The target is an HTH cro/C1-type domain-containing protein.

Target sequence: MASLGYGYYPTHPGEVLKDELEARGISQRKFADSIGMGYSVLNEILNGRRSMTTTSALIFEAALNVPADALMRLQLKYDMQTARKNTTLADRLKKIAQTAAVL

Starting antibody Fv, with heavy (HC) and light (LC) chains each numbered sequentially: VH: EVQLVESGGGLVQPGGSLKLSCAASGFTLSDYHINWVRQAPGKGLEWVARIFSKRLFYDTYYADSVKDRFTISRDDSKNTAYLQMNNLKTEDTAVYYCARIGTPKGLSFDYWGQGTLVTVSS VL: QTVVTQEPSLTVSPGGTVTLTCGSSTGAINDLIRLNWVQQKPGQAPRGLIGSTNKRDSGTPARFSGSLLGGKAALTLSGVQPEDEAEYYCLLQLARSDVFGGGTKLTVL

Modelled complex:
């Protein structure tokens, strides 16, 4: 099975935010408190275990001055690249394309 | 050694165009955000434009005073950033600096070029 | 439209202590905001001095310190030397722009 065009691990927007917090010397717990977010929710976003929503991206922009639009583009890119590496989904999509071709 | 070197300044008439270059050495440009900052004679620093790093999609932002007239760009294969300046006005007369914003661990505008003078006059 | 405000000028004697401030029109500056200090000596290109409110850049003397003070950013020089005579800009890094203050001209008597 092949995943053409998507050969490397995609960047999650949480990686950008982790770099920003490290550069500023701010702990994840202090940051979570500052923005009114649960620590576990923040930690999951920063470690790529939870998707960033548009609301979260806007909160992060207000707090850290990283463009929310760029963060959401990273989340979309991450989701698409991760999905295309899923072999079960890839097999299903191949079958769907074969069915559509024989209309 | 990290260096930024601006070039392309000169004398131009109002309504004219110039393209400034910012050649980087000692670091990989694609990892960093690049800014143009200008200083009119006897005046303070004024931010002009930013182009974000590759990780943030090379997104660009401009000061209102130059929006729609200036275009920041970069060619990471040449390790160089650019500022295309169109429809120049006398108030655009300044020394133009390029500066990087540190990423992954840089803190701020840590390295600046020497500047290039742009004079807009009849 | 964000405006960043600094004292236009300050004077200090050699060996003295002076604090420069930087305020934002959009509200109090807190420790989440990327705020930087830039030094420009006469006839020279600017150089970075302090990033992230209080982190000295490489080569910045220890007599320079950054902090937050009453909702403003502060740059404190302790034991000021004649070569510290310069213009000092604060810089607020925003998501879609960067905003310089008007600069503080520091005169060392």
């Amino acid at each position: 099975m092949a995943s053409l065009g998507y050969g490397y691990y995609p960047t999650h927007p949480g990686e950008v935010l982790k770099d920003e917090l490290e550069a500023r010397g701010i702990s994840q717990r202090k940051f979570a408190d500052s923005i009114g977010m649960g620590y576990s929710v923040l930690n999951e976003i920063l470690n790529g275990r939870r998707s960033m929503t548009t609301t979260s991206a806007l909160i992060f922009e207000a707090a850290l001055n990283v463009p929310a639009d760029a963060l959401m583009r990273l989340q979309l890119k991450y989701d698409m690249q991760t999905a295309r590496k899923n072999t079960t989904l890839a097999d299903r999509l191949k079958k769907i394309a074969q069915t559509a071709a024989v209309l | 050694e990290v260096q930024l070197v601006e070039s392309g300044g000169g004398l131009v008439q109002p309504g004219g165009s110039l393209k400034l270059s910012c050649a980087a050495s000692g670091f990989t440009l694609s990892d960093y955000h690049i800014n143009w900052v200008r200083q009119a004679p006897g005046k303070g620093l004024e931010w002009v434009a930013r182009i974000f790093s590759k990780r943030l999609f090379y997104d660009t932002y401009y000061a209102d005073s130059v929006k729609d007239r200036f275009t920041i760009s970069r060619d990471d294969s040449k390790n160089t950033a650019y500022l295309q300046m169109n429809n120049l006005k006398t108030e655009d007369t300044a020394v133009y600096y390029c500066a990087r914003i540190g990423t992954p661990k840089g803190l701020s505008f840590d390295y600046w070029g020497q500047g290039t003078l742009v004079t807009v006059s009849s | 439209q964000t405006v960043v405000t600094q004292e236009p000028s300050l004077t200090v004697s050699p060996g003295g202590t002076v604090t420069l401030t930087c305020g934002s029109s959009t509200g109090a500056i807190n420790d989440l905001i990327r705020l930087n200090w830039v030094q420009q000596k006469p006839g020279q290109a600017p150089r970075g001095l302090i990033g992230s409110t209080n982190k000295r850049d490489s080569g910045t003397p220890a007599r320079f310190s950054g902090s937050l003070l009453g909702g403003k950013a502060a740059l404190t020089l302790s034991g000021v030397q004649p070569e510290d005579e310069a213009e000092y800009y604060c810089l607020l890094q925003l998501a879609r722009s960067d905003v310089f203050g008007g600069g503080t001209k520091l005169t060392v008597l």

All structures and effects on binding here are computed rather than measured, and may be mistaken.

## Mutant 1

Q: What happens when HC D59G, HC L107D and LC R34F change three loops at once?

A: Predicted binding is about the same, and the starting design remains the baseline. Salt bridges go from HC 59 to target R73 and from LC 34 to target E20, while HC D107 only grazes target A23. However, LC F34 lies against target R24 without arginine's like charge, and HC L56 and HC Y61 gain contacts. These gains may offset the losses.

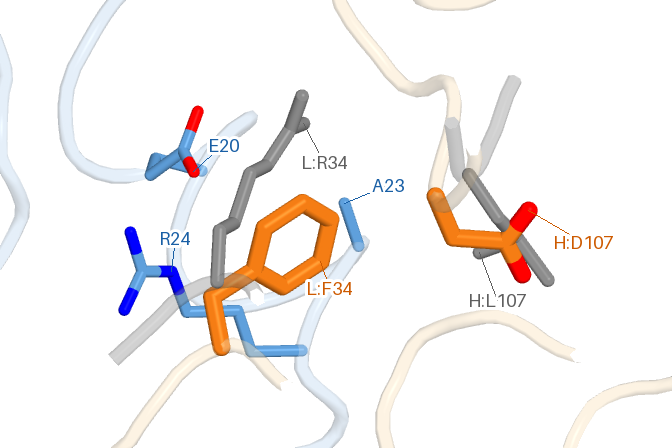
LC R34F and HC L107D beside target E20, A23 and R24, with old side chains gray, new ones orange and target residues blue. Dashes in these pictures mark polar contacts in a single prediction; the description keeps to bonds found in a majority of the models.

## Mutant 2

Q: Do HC K105R in CDR-H3 and LC K55N in CDR-L2 make a difference?

A: The pair leaves predicted binding essentially unchanged, so neither is kept. Arginine preserves lysine's charge and its salt bridge to target E22. LC N55 hydrogen bonds to the backbone of target A23, which lysine only brushes, but no net benefit shows.

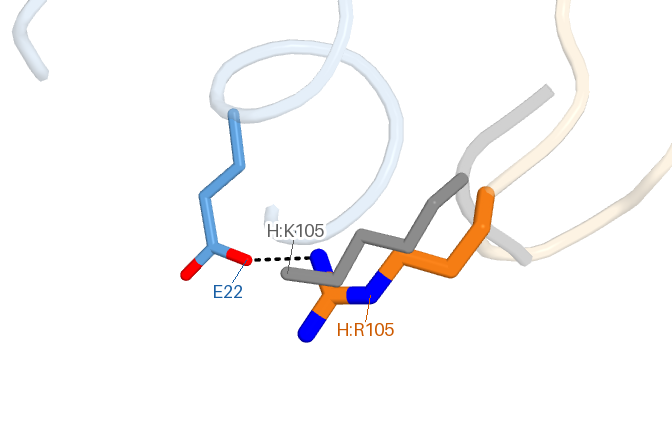
HC K105R next to target E22.

## Mutant 3

Q: How does HC L56K, alone in CDR-H2, fare?

A: It is predicted to weaken binding greatly and is dropped. The leucine rests against target V16, whereas the mutant cannot be placed reliably on the target. A likely reason is that a charged side chain is costly to bury against a nonpolar surface.

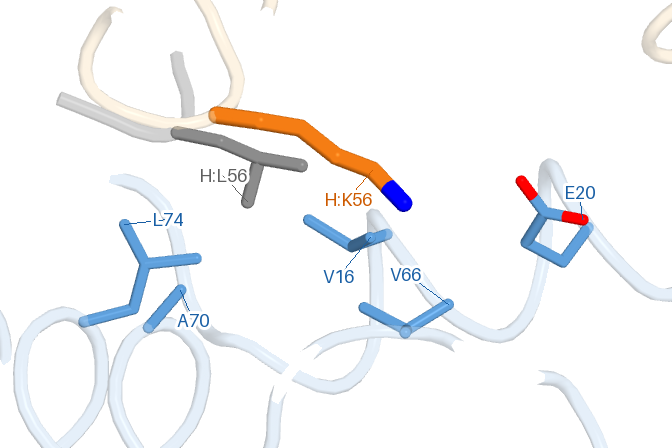
HC L56K laid onto the baseline pose, near target V16, E20, V66, A70 and L74.

## Mutant 4

Q: What follows from pairing HC R55H in CDR-H2 with LC Q93L in CDR-L3?

A: Much weaker binding is predicted, and the baseline stands. There, HC R55 touches target V16 and forms a salt bridge with target D19, while LC Q93 has a backbone hydrogen bond with target N65. Histidine is shorter and mostly neutral, and leucine is nonpolar, but with no dependable pose the blame cannot be assigned.

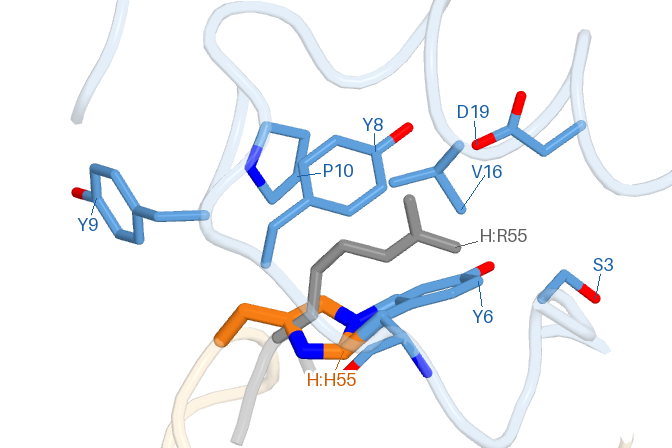
HC R55H among target residues including Y6, V16 and D19.

## Mutant 5

Q: What do HC L56V, HC F57V and LC L94H do together?

A: They are predicted to weaken binding sharply and are discarded. In the baseline, HC L56 meets target V16, HC F57 covers target A70, R73 and L74, and LC L94 skims target N65. The mutant has no convincing pose. Valines may be too short to fill this patch, though the histidine could also contribute.

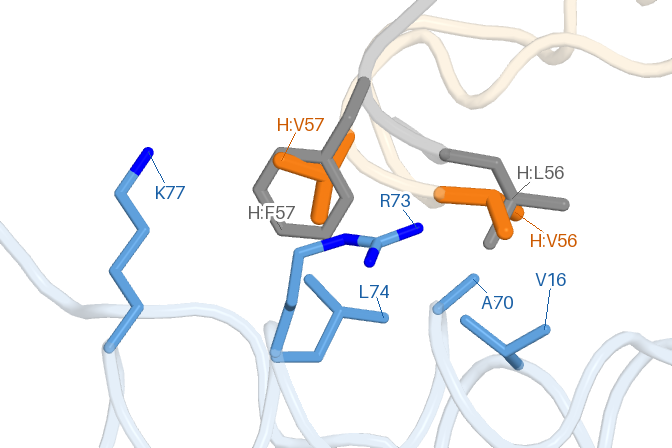
HC F57V and HC L56V with target V16, A70, R73, L74 and K77.

## Mutant 6

Q: Where does HC F57K lead when joined by LC L32I in CDR-L1?

A: This mutant is predicted to weaken binding, so the baseline holds. HC K57 still reaches target L74 but loses A70 and R73, perhaps because lysine lacks the ring's broad face and shares R73's charge. LC I32 keeps the backbone hydrogen bond to target R24 and the contact with A63, but loses target F31. Either loss could matter.

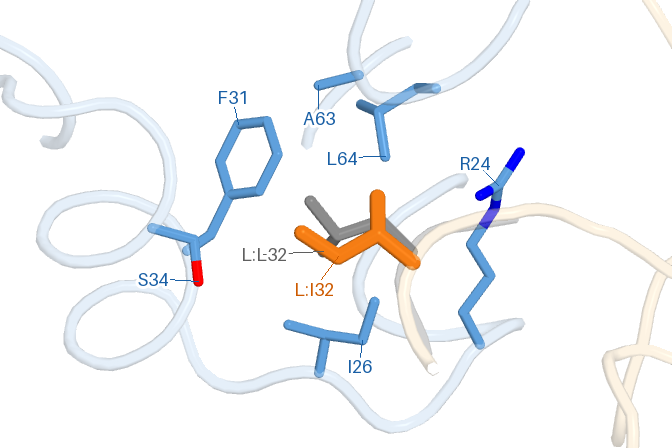
LC L32I near target R24, I26, F31 and A63.

## Mutant 7

Q: What comes of HC R55V together with HC P104Y and HC L107S in CDR-H3?

A: The combination is predicted to strengthen binding, and all three replacements enter the baseline. HC V55 gives up target V16 and the D19 salt bridge, touching target T11 instead. HC Y104 lies against target D19, where proline has no lasting contact. HC S107 lets go of target A23, and LC R34 gains packing against target E20. The tyrosine's added surface may outweigh the losses, but no replacement is tested alone.

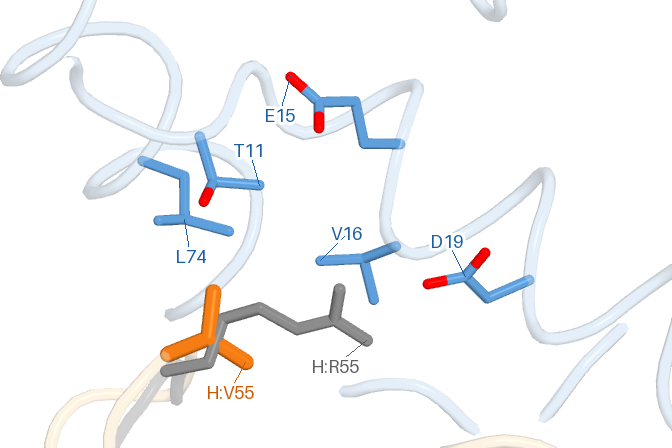
HC R55V with target T11, E15, V16, D19 and L74.

## Mutant 8

Q: Suppose CDR-H2 takes HC V55R, HC L56E and HC F57K. What then?

A: Binding is predicted to weaken severely, and none is carried forward. In the baseline these positions touch target T11, lightly brush V16, and cover A70, R73 and L74. No reliable pose emerges for the mutant. A run of charges probably suits this largely nonpolar patch poorly, in line with mutant 3.

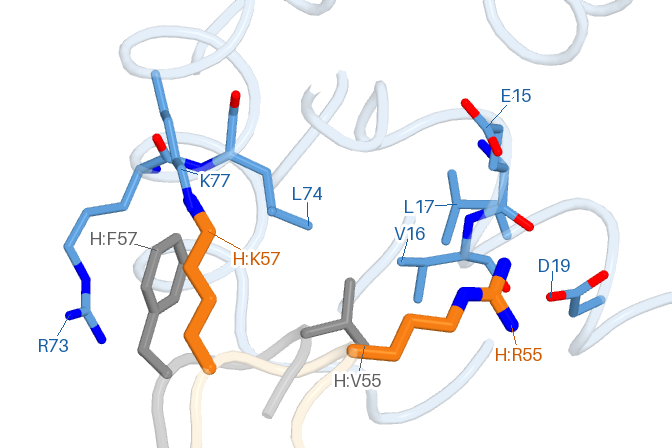
HC V55R and HC F57K laid onto the baseline pose, near target V16, D19, R73 and L74.

## Mutant 9

Q: How does the design respond to HC F57K, HC Y104I and LC R96L?

A: The prediction is far weaker binding, leaving the baseline in place. The replacements remove the ring on target A70, R73 and L74, the ring on target D19, and the arginine paired with target E61 and D69. The mutant's placement is uncertain, so their separate costs are unknown.

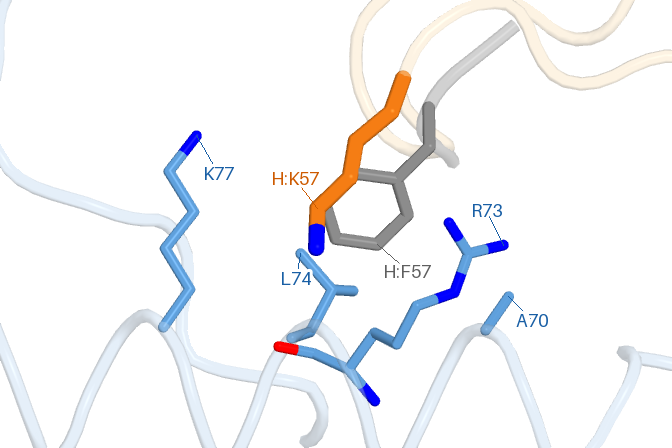
HC F57K laid onto the baseline pose, beside target A70, R73, L74 and K77.

## Mutant 10

Q: What is the effect of HC I34M in CDR-H1?

A: It is predicted to weaken binding greatly and is not kept. Neither side chain has a steady contact with the target, and the only loss is the packing of LC R34 against target E20. The contacts do not explain so large an effect. Methionine might disturb how the domain supports its loops.

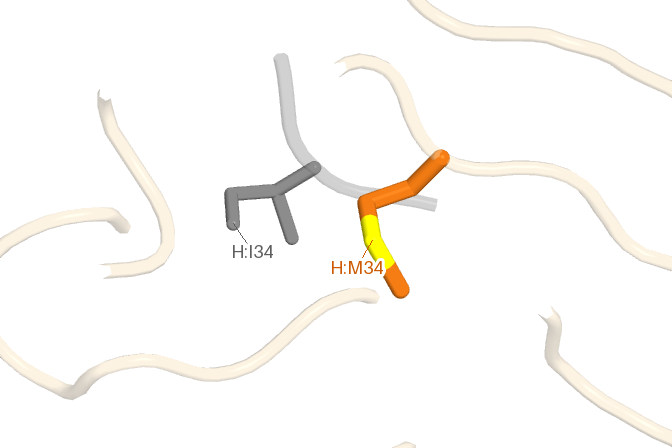
HC I34M, with no target residue close enough to draw.

## Mutant 11

Q: What if HC L29F in CDR-H1 accompanies HC F57K and LC L32I?

A: A large weakening of binding is predicted, so the baseline stays. HC L29 has no steady target contact, while HC F57 covers target A70, R73 and L74, and LC L32 meets target I26 and F31. Unlike mutant 6, this one has no trustworthy pose. Extra bulk at HC 29 may strain the loop, but the baseline also differs between the two.

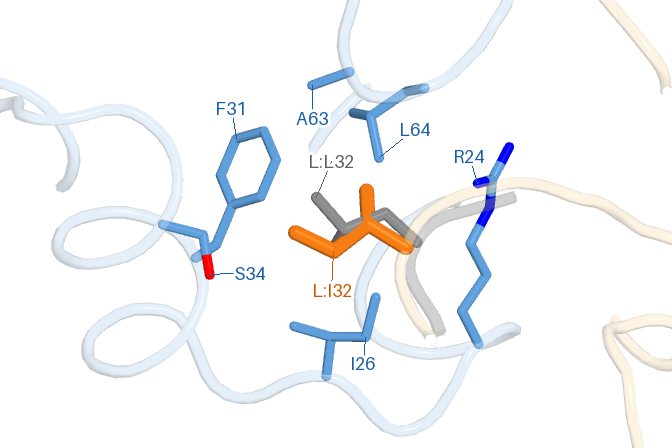
LC L32I beside target R24, I26, F31, S34, A63 and L64.

## Mutant 12

Q: And how do HC Y104I, LC L32I and LC R96L fare as a set?

A: They are predicted to weaken binding and are set aside. HC I104 touches target V16 rather than D19. LC I32 loses target F31 and the backbone hydrogen bond to R24, and hardly reaches I26. LC L96 trades salt bridges with target E61 and D69 for packing against E61 and P67. LC A95 also loses contacts while HC L56 and HC Y61 gain some, suggesting a shift that loosens the LC side.

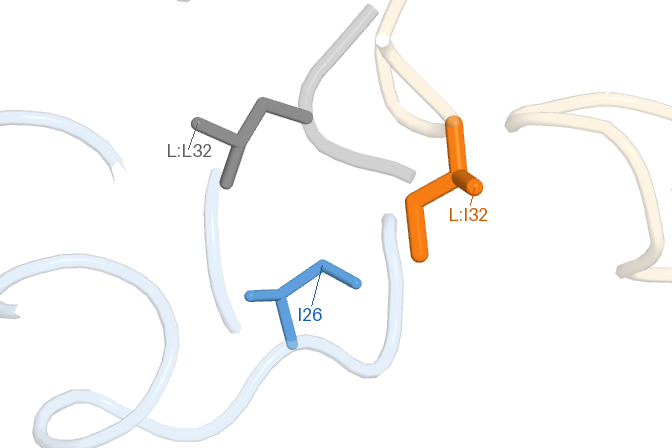
LC L32I near target I26, with the baseline binder laid onto the mutant's pose.

## Mutant 13

Q: What results from HC L56V plus LC I33R in CDR-L1?

A: Predicted binding weakens steeply, and both are dropped. In the baseline, HC L56 only skims target V16, A70 and L74, and LC I33 grazes target R24. Such light contacts explain little, and the mutant yields no credible pose. Repulsion between the new arginine and target R24 is one possibility, and valine's shorter reach is another.

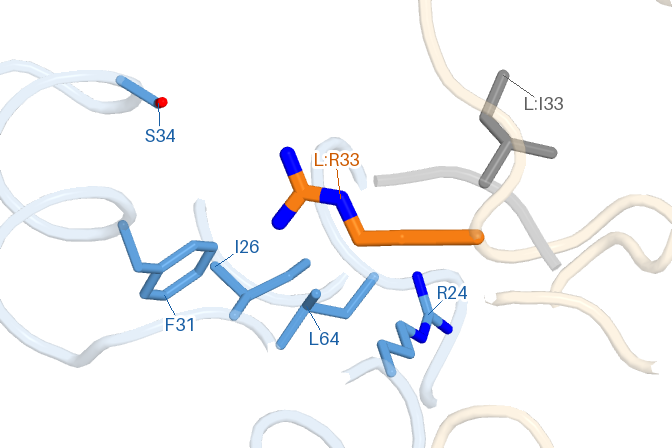
LC I33R laid onto the baseline pose, near target R24, I26 and F31.

## Mutant 14

Q: What does LC S52Q in CDR-L2 do on its own?

A: It is predicted to strengthen binding and joins the baseline. Serine scarcely reaches target A23 and R24, whereas glutamine settles against R24, although LC R34 loses its packing on target E20. The longer, neutral side chain probably fills a gap without adding positive charge beside the target's arginine.

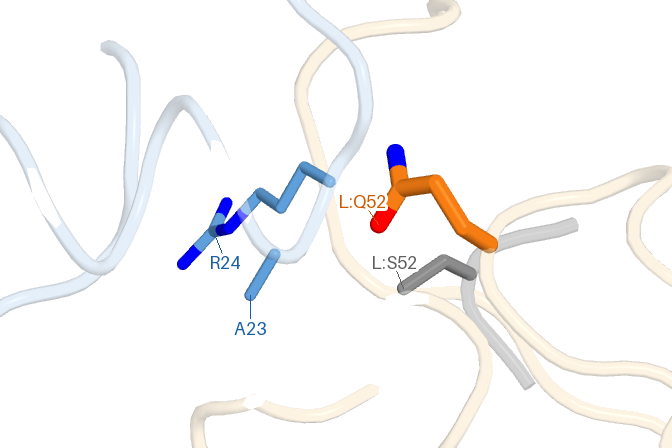
LC S52Q next to target A23 and R24.

## Mutant 15

Q: How does HC K105R behave alone on this baseline?

A: Here it is predicted to weaken binding, so lysine stays. The lysine now lies against target A23, and arginine exchanges that contact for a hydrogen bond to target S3. In mutant 2, both pair with target E22. The effect of a conservative replacement may thus depend on its neighbors, which have since changed in CDR-H3.

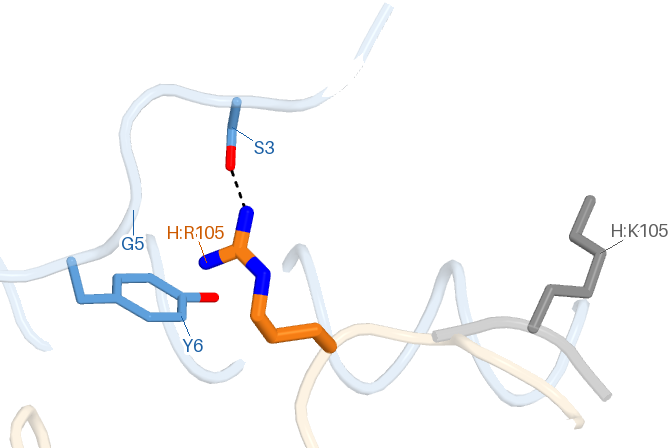
HC K105R near target S3, G5 and Y6, with the baseline binder laid onto the mutant's pose.

## Mutant 16

Q: What should we expect from HC F57K, LC D31E and LC Q52S?

A: Together they are predicted to weaken binding drastically, and the baseline is retained. The mutant cannot be positioned with confidence. It lacks the ring on target A70, R73 and L74, lengthens the acid that pairs with target K30, and removes the glutamine on target R24. Earlier mutants cast suspicion on HC F57K and LC Q52S, while the effect of LC D31E remains unknown.

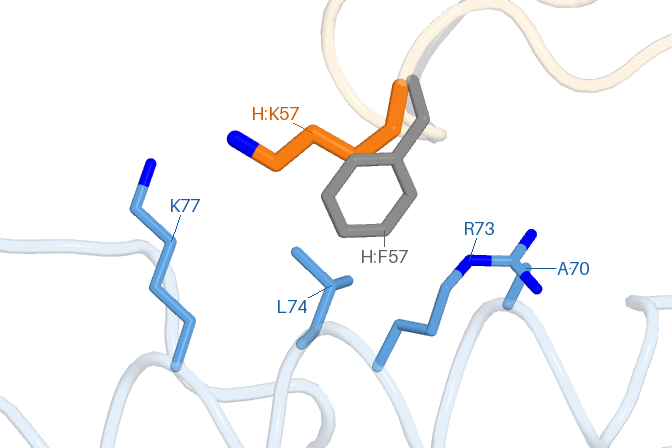
HC F57K with target A70, R73, L74 and K77.

## Mutant 17

Q: What happens with LC A95L in CDR-L3?

A: Binding is predicted to be much weaker, so alanine stays. Leucine keeps the same contacts with target E61, N65 and P67, including the backbone hydrogen bond to N65. Elsewhere, LC L32 loses target I26 and LC R96 loses its salt bridge to target E61. The larger side chain may crowd a snug site and displace other contacts.

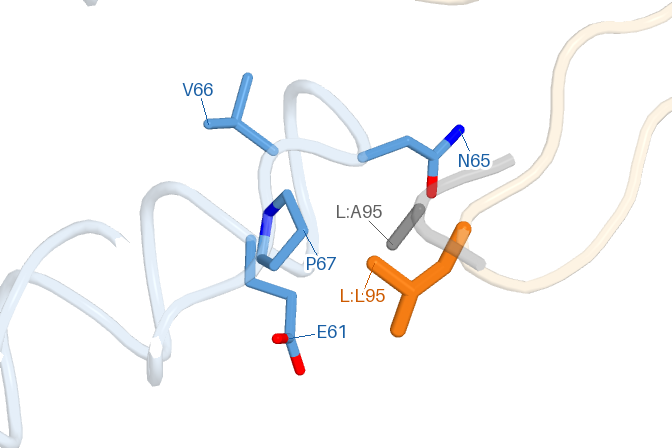
LC A95L among target E61, N65, V66 and P67.

## Mutant 18

Q: Where do HC V55R and LC R96Y take the design?

A: The pair is predicted to strengthen binding, and both are kept. HC R55 exchanges valine's contact with target Y6 for T11, V16 and a salt bridge to D19, and HC L56 regains target V16. LC Y96 replaces the salt bridge to target E61 with a hydrogen bond and lies against E61 and P67. Each new side chain combines a polar interaction with packing, which plausibly helps, though their shares cannot be separated.

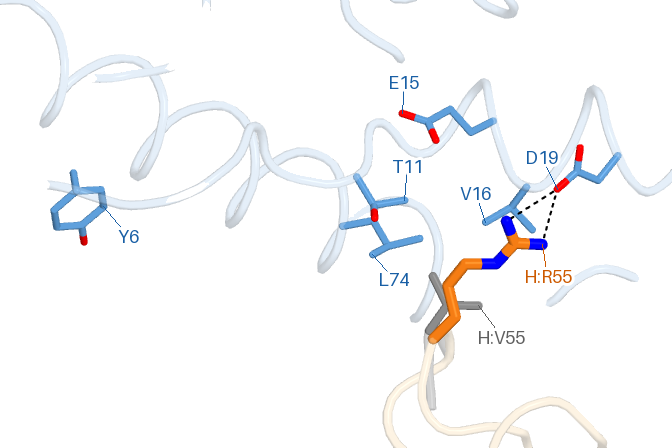
HC V55R beside target Y6, T11, V16 and D19.

## What the predictions favor

Mutant 18 is the best design overall and is predicted to bind far more strongly than the start. It carries HC P104Y, HC L107S, LC S52Q and LC R96Y, with HC 55 back to arginine.

Final sequence: VH: EVQLVESGGGLVQPGGSLKLSCAASGFTLSDYHINWVRQAPGKGLEWVARIFSKRLFYDTYYADSVKDRFTISRDDSKNTAYLQMNNLKTEDTAVYYCARIGTYKGSSFDYWGQGTLVTVSS VL: QTVVTQEPSLTVSPGGTVTLTCGSSTGAINDLIRLNWVQQKPGQAPRGLIGQTNKRDSGTPARFSGSLLGGKAALTLSGVQPEDEAEYYCLLQLAYSDVFGGGTKLTVL

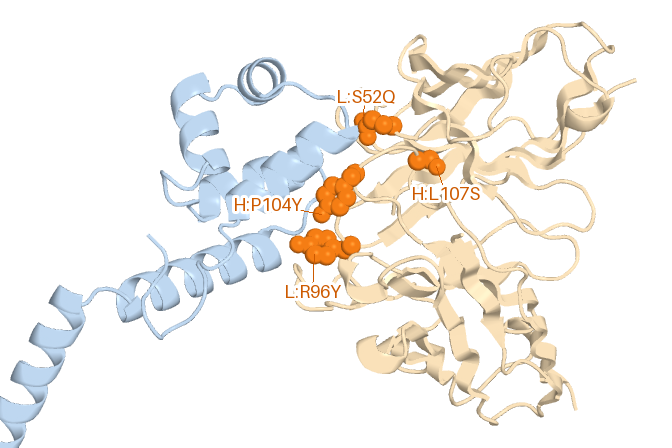
The whole final complex, with the target pale blue, the binder pale orange and side chains that differ from the start as orange spheres.

In CDR-H2, the predictions favor nonpolar side chains: HC L56 on target V16 and HC F57 across target A70, R73 and L74, with the unvaried HC F52 on target P67. Beside them, HC R55 reaches target D19, though valine is also accommodated.

On the LC side, they favor leucine at LC 32 against target I26 and F31, glutamine at LC 52 against target R24, a small alanine at LC 95, and tyrosine at LC 96 against target E61 and P67, the last tested only alongside HC V55R. Salt bridges join LC D31 to target K30, HC D59 to target R73 and LC R34 to target E20, although the latter two appear exchangeable for other contacts.

The predictions argue against lysine at HC 56, added bulk at LC 95, methionine at HC 34 and, in the final CDR-H3, arginine at HC 105. Every mutant that replaces HC F57 or LC L32 is also predicted to weaken binding, though always in company with other replacements.